# Side-chain chemistry at a nanobody interface with a DUF5625 protein

The starting design was a 126-residue nanobody (VHH) set against a DUF5625 family protein from the Pseudomonas syringae group. All structures and outcomes here were computed, and none was confirmed by experiment.

Target sequence: MINLTIEDDDSYAVQLDYPYVEGDSSGRKKIWVAAGGDVQKASGHWEATGAPFDIETIVLDAQSGVEIHHSSVAHPKLTSWGSGALRAEVSRLRLKEGNYKVLVRRIGSAGDLVGVKVNVSVVKAYHGK

Starting design: QVQLQESGGGLVQAGGSLRLSCAASGGTISEYTMAWFRQAPGKAREFAAGIDGILEITDYEDSVKGRFTISRDNAKNTMYLQMNSLKPEDTAVYYCAATRRVALYGLFRQELYSYWGKGTQVTVSS

Numbering runs sequentially along each chain and follows no antibody scheme.

All three binding loops met the target. In CDR1, E31 formed a salt bridge with the target's helical R28. In CDR2, I54 and L55 lay against the same helix, while D52 and I57 reached the target's strand residues W46 and Q40. CDR3 made backbone hydrogen bonds to the target's T79, W81 and D38. This was the first working design, the reference kept until a variant surpassed it.

## Trial 1

Swapping in G53V and V102I left a much weaker predicted binder. The backbone of G53 in CDR2 had hydrogen-bonded to target R28, and V102 in CDR3 had nestled against target W32, L78, T79 and S80. Both replacements added bulk, so crowding was plausible, but the variant could not be placed reliably and was dropped.

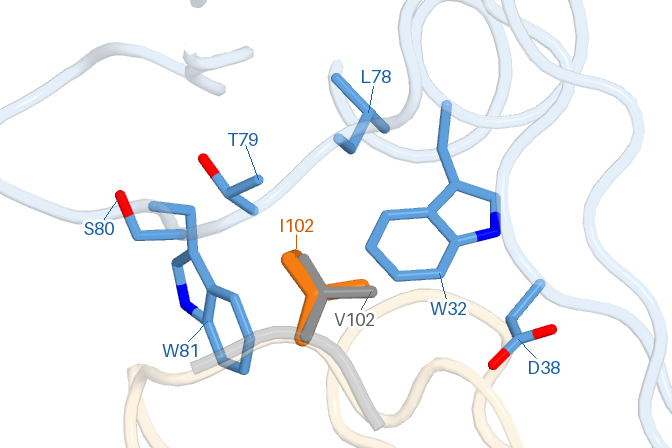
V102I near target W32, T79 and S80, with the old side chain gray, the new one orange and target residues blue. Here and below, any dashes link polar atoms that lie close in one sampled model; a bond that most other predictions lack is treated as absent in the text.

## Trial 2

I54M and R100I, within the binding loops, strongly disfavored predicted binding. I54 in CDR2 had rested on target R28, W32 and W81, and R100 in CDR3 had hydrogen-bonded to target W81 and S83. Methionine is more flexible than isoleucine, and isoleucine lacks arginine's polar tip. With the pose uncertain, neither could be singled out, and both were discarded.

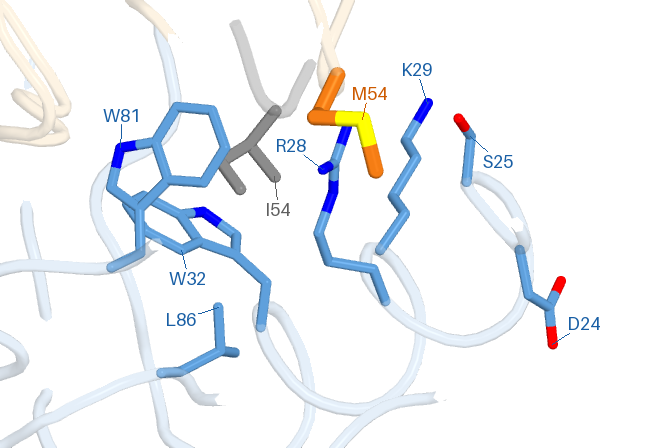
I54M overlaid on the earlier pose, near target R28, W32 and W81.

## Trial 3

According to the structural model, D52S and G53Y decreased binding sharply. In CDR2, D52 had leaned on target W46, with G53 bonded to target R28. Serine offers an aromatic ring little surface, and tyrosine may not have fitted in glycine's place. No dependable complex emerged, and the working design stood.

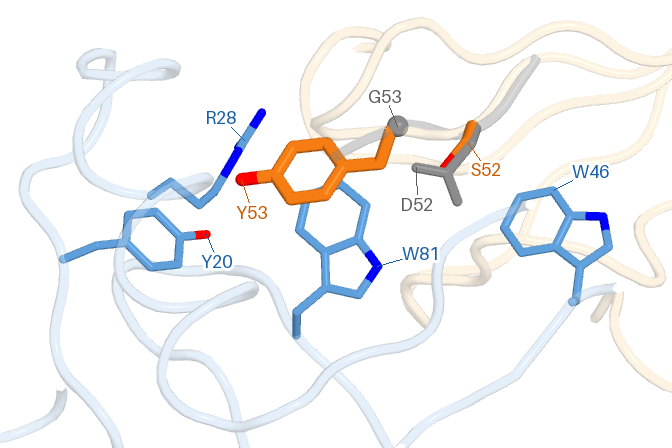
D52S and G53Y overlaid on the earlier pose, near target R28, W46 and W81.

## Trial 4

What happened with R101W and L104Y was that predicted binding fell steeply. In CDR3, R101 had sat near the like charge of target K129, and L104 had bonded to target D38 through its backbone. Any relief from removing that charge may have been outweighed by the new bulky rings, whose contacts remained unresolved. Neither was kept.

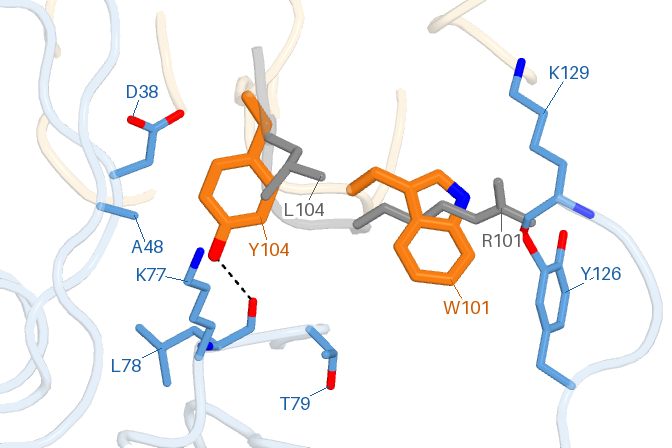
R101W and L104Y near target D38, T79 and K129.

## Trial 5

Predicted affinity following L55S and L107I, with the working design as reference, decreased greatly. L55 in CDR2 had covered target K29 and V39, whereas L107 in CDR3 only grazed target W46. Serine plausibly gave up useful nonpolar surface, although the model settled on no clear pose. The pair was set aside.

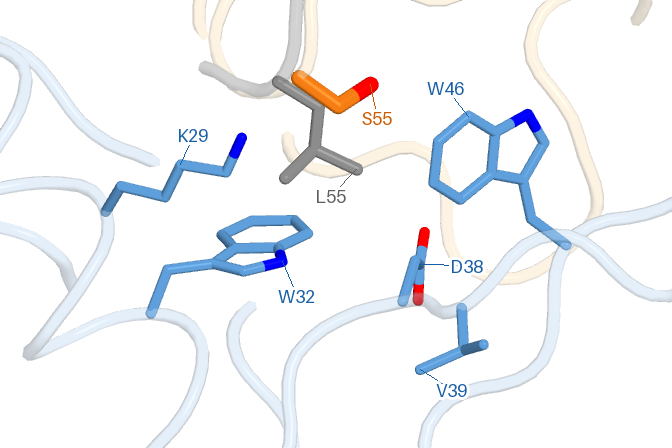
L55S near target K29, W32 and V39.

## Trial 6

Swapping in T33P and R100P produced a far weaker binder in the model. T33 in CDR1 had only brushed target W81, but R100 had bonded to it backbone to backbone. Proline restricts the chain and has no amide hydrogen, so either loop may have been distorted. The variant lacked a trustworthy placement and was not retained.

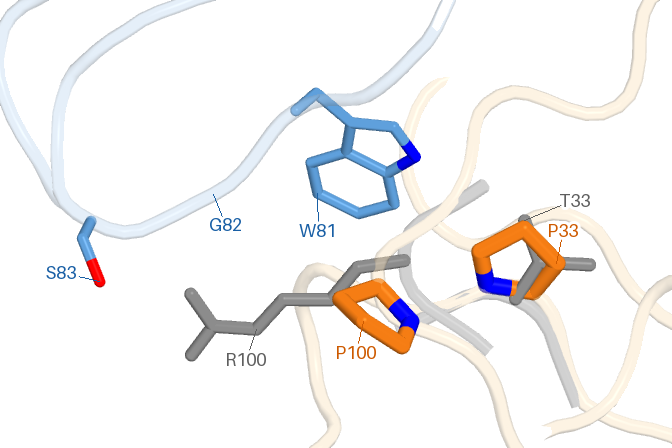
T33P and R100P overlaid on the earlier pose, near target W81, G82 and S83.

## Trial 7

D52N and A103L heavily disfavored computed binding. Asparagine removed the charge beside target W46 but remained polar. Leucine enlarged a CDR3 residue that had just skimmed target D38, perhaps where room was short. No reliable structure tested that idea, and the working design was unchanged.

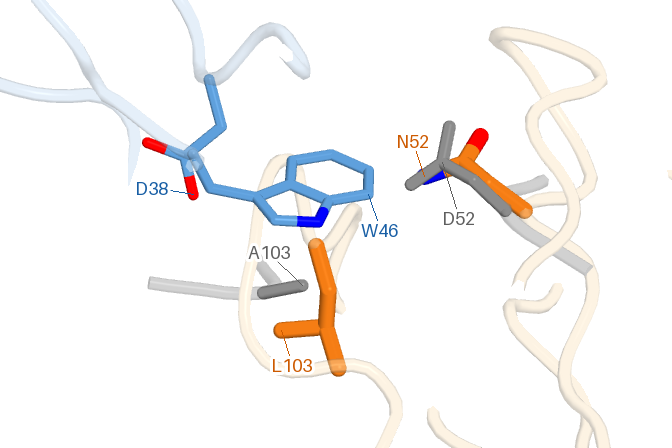
D52N and A103L overlaid on the earlier pose, near target D38 and W46.

## Trial 8

According to the model, E31N and R101P greatly decreased binding. Besides its salt bridge, E31 had hydrogen-bonded to target Y20 and the S83 backbone, despite lying near the like charge of target E22. Asparagine cannot form a salt bridge, and proline may have strained CDR3. The pose was indeterminate, and neither replacement went forward.

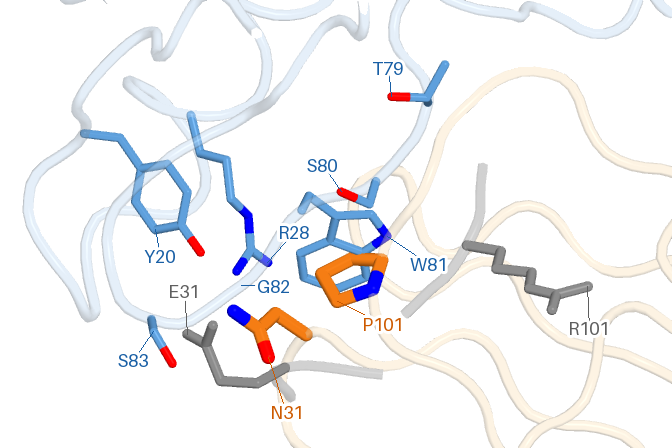
E31N and R101P overlaid on the earlier pose, near target Y20, R28 and W81.

## Trial 9

With E31D and L104I, predicted binding went down. Aspartate kept the charge that had paired with target R28 but shortened its reach. Isoleucine branches close to the backbone, which at position 104 had bonded to target D38. Without a secure pose, the loss could not be assigned to either, and the variant was dropped.

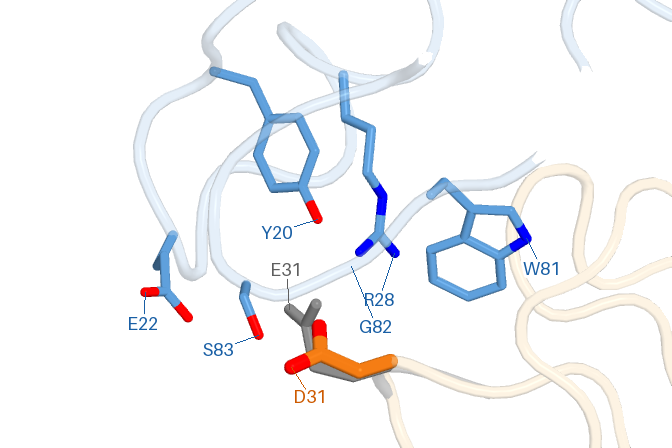
E31D near target Y20, E22 and R28.

## Trial 10

Predicted affinity following R101I alone decreased sharply, and the model could no longer seat the binder with confidence. The old contacts did not explain this, since arginine had faced an apparently unfavorable like charge in target K129. It may have supported the shape of CDR3, an inference that also fitted the tryptophan and proline variants. R101 stayed.

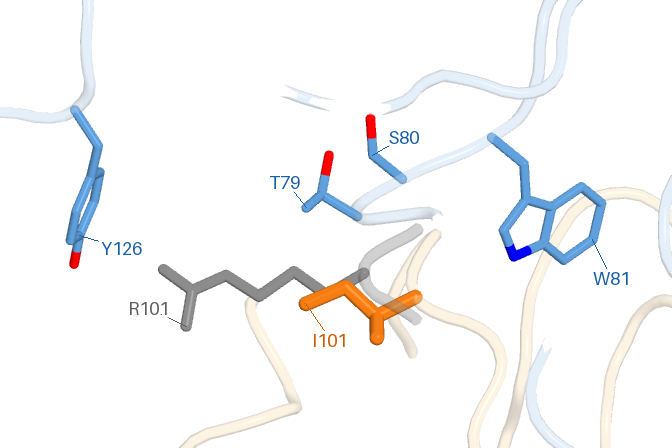
R101I overlaid on the earlier pose, near target T79, S80 and W81.

## Trial 11

Swapping in A103L and F108P left a much weaker modelled binder. Within CDR3, A103 had met target D38 only lightly, and F108 had no consistent target contact. Lost contacts therefore explained little, and the poorly defined pose might have reflected an altered loop shape. Both were discarded.

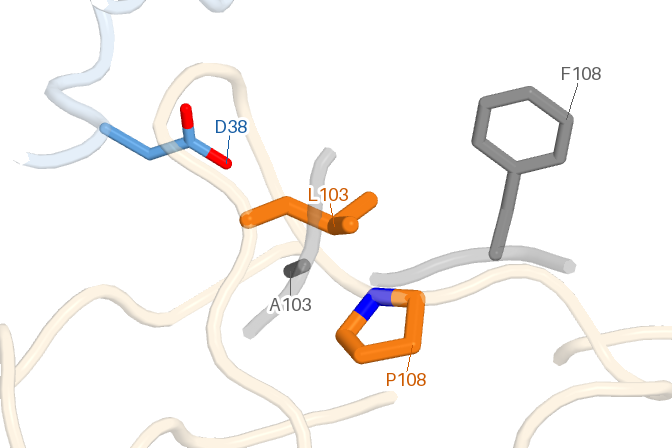
A103L and F108P overlaid on the earlier pose, near target D38.

## Trial 12

G53W and R101I strongly disfavored predicted binding, and no clear complex formed in the model. Tryptophan could have crowded the approach of the CDR2 backbone to target R28. However, R101I had caused a large loss alone, so this trial said little about position 53. The working design remained.

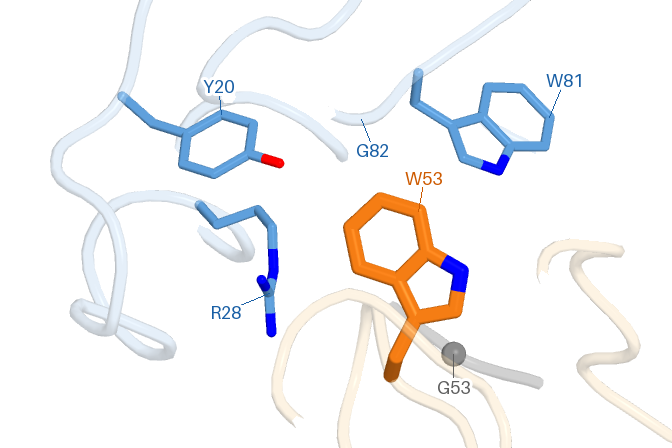
G53W near target Y20, R28 and W81.

## Trial 13

According to the structural model, D59Q decreased binding. D59 in CDR2 had made only glancing contact with target Q40, too little to explain the loss, and glutamine's contacts could not be established. Aspartate's charge or shorter length may have mattered, and it was retained.

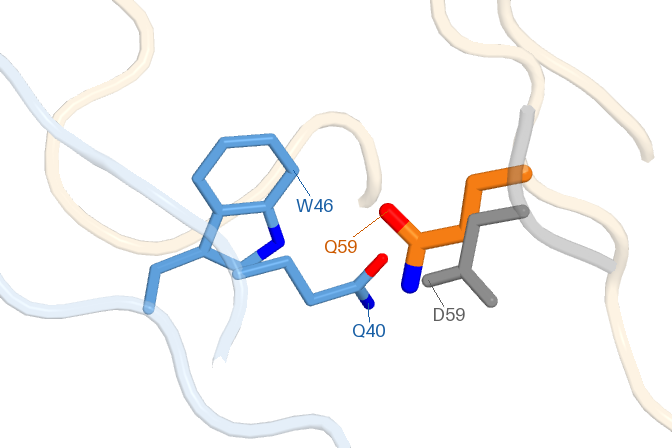
D59Q near target Q40 and W46.

## Trial 14

What happened with V102S and G106L was a large fall in predicted binding. Serine put a hydroxyl where valine had met the nonpolar surface of target W32 and L78. Leucine added bulk to a CDR3 glycine on the fringe of target W46. Either could have unsettled the pose, which was unreliable, and neither was kept.

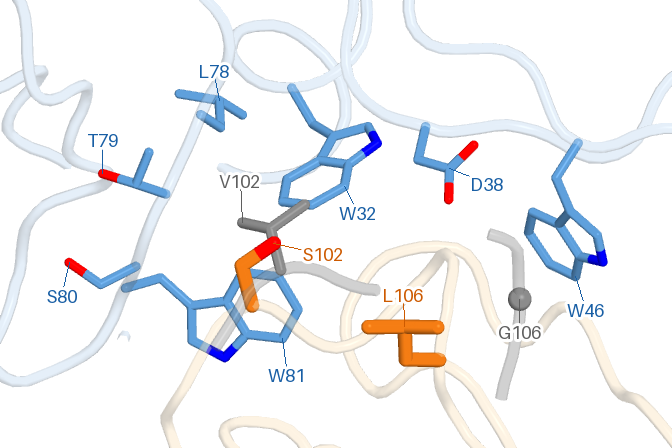
V102S and G106L near target W32, W46 and T79.

## Trial 15

Predicted affinity following V102A, relative to the working design, increased. Alanine gave up valine's packing with target L78 and S80, but still touched target W32 and T79 and kept the backbone bond to T79.

Elsewhere, binder E31 gained a backbone hydrogen bond to target W81, I54 reached target K29, and L55 reached target W46, while E31 and R100 lost their bonds to target S83. A smaller nonpolar side chain seemingly let the binder settle differently, consistent with the losses in variants carrying larger isoleucine or polar serine here. V102A entered the working design.

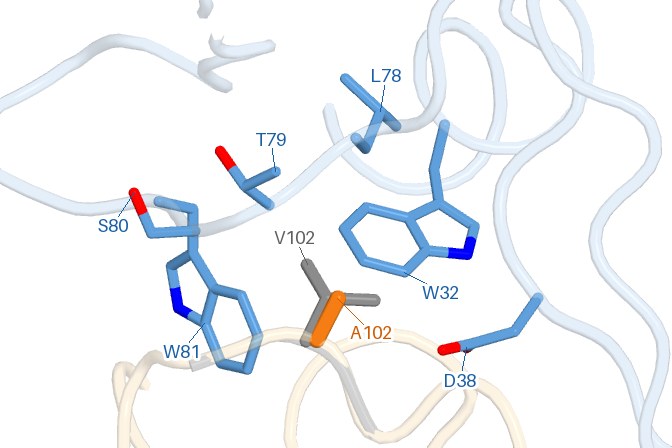
V102A near target W32, L78, T79 and S80.

## Trial 16

Swapping in E31D and L104G gave a stronger predicted binder. D31 kept the salt bridge to target R28 and the backbone bond to target W81, lost the bond to target Y20, and escaped the like charge of target E22. G104 preserved the backbone bond to target D38. Binder D59 now hydrogen-bonded to target Q40 and W46, while I57 left Q40.

E31D had accompanied a loss in trial 9, but with L104I and before V102A. Context evidently mattered, and neither replacement could take sole credit here. Both were carried forward.

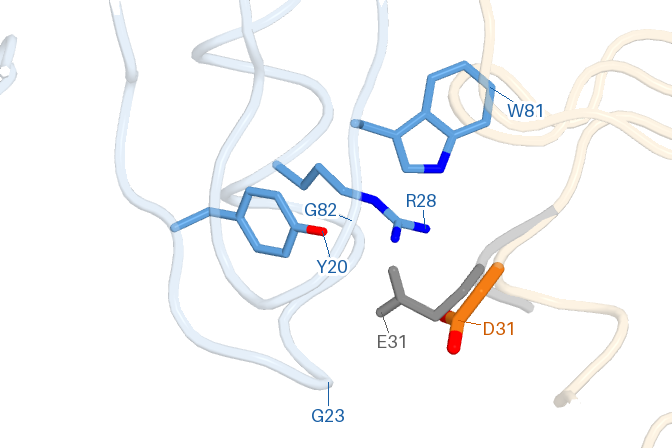
E31D near target Y20, R28 and W81.

## Trial 17

D52L and I57T, both within CDR2, favored predicted binding. Aspartate had touched only target W46, whereas leucine also reached target W32. A nonpolar side chain plausibly suited these rings better than aspartate, serine or asparagine. T57 maintained isoleucine's contact with W46. Binder E56 gained a salt bridge to target K29, and D59 now also lay against W46. The pair was adopted, its separate contributions unknown.

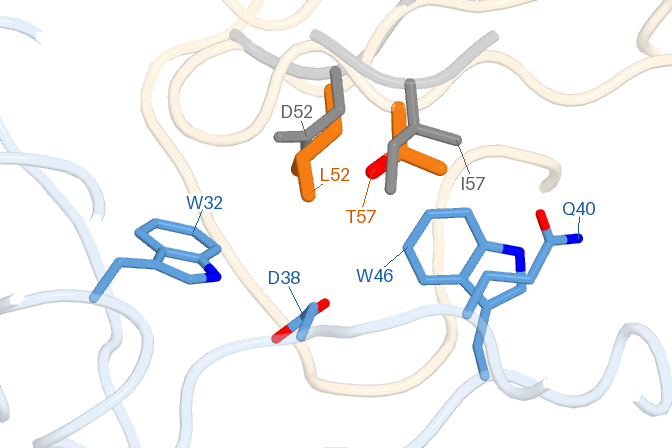
D52L and I57T near target W32, Q40 and W46.

## The final design

The best design carried E31D, D52L, I57T, V102A and L104G. It was predicted to bind far better than the start, with a confidently modelled interface.

Final sequence: QVQLQESGGGLVQAGGSLRLSCAASGGTISDYTMAWFRQAPGKAREFAAGILGILETTDYEDSVKGRFTISRDNAKNTMYLQMNSLKPEDTAVYYCAATRRAAGYGLFRQELYSYWGKGTQVTVSS

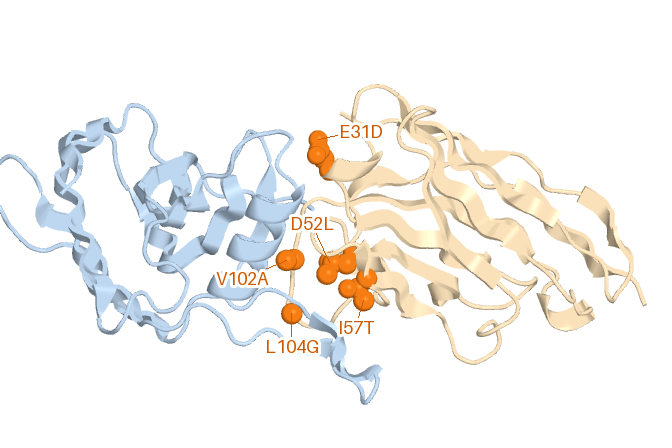
The whole final complex, with the target pale blue, the binder pale orange and side chains that differ from the start as orange spheres.

## What this target wants from a binder

The predictions favored nonpolar side chains at binder positions 52, 54 and 55 over the target's W32, W46, W81 and the stems of R28 and K29, with T57 and L107 also covering W46. Acidic residues lined this patch: binder D31 paired with target R28, E56 paired with target K29, and D59 hydrogen-bonded to target Q40 and W46.

In CDR3, the predictions favored backbone hydrogen bonds from positions 100, 102 and 104 to the target's W81, T79 and D38, with small, nonpolar alanine at 102 and glycine at 104. They also favored keeping binder R101 and D59, where single replacements lowered computed binding.

On the less certain evidence of paired replacements, the predictions argued against added bulk at binder positions 53, 102, 103, 104 and 106, small polar side chains at 52, 55 and 102, an uncharged residue at 31, and prolines in CDR1 or CDR3.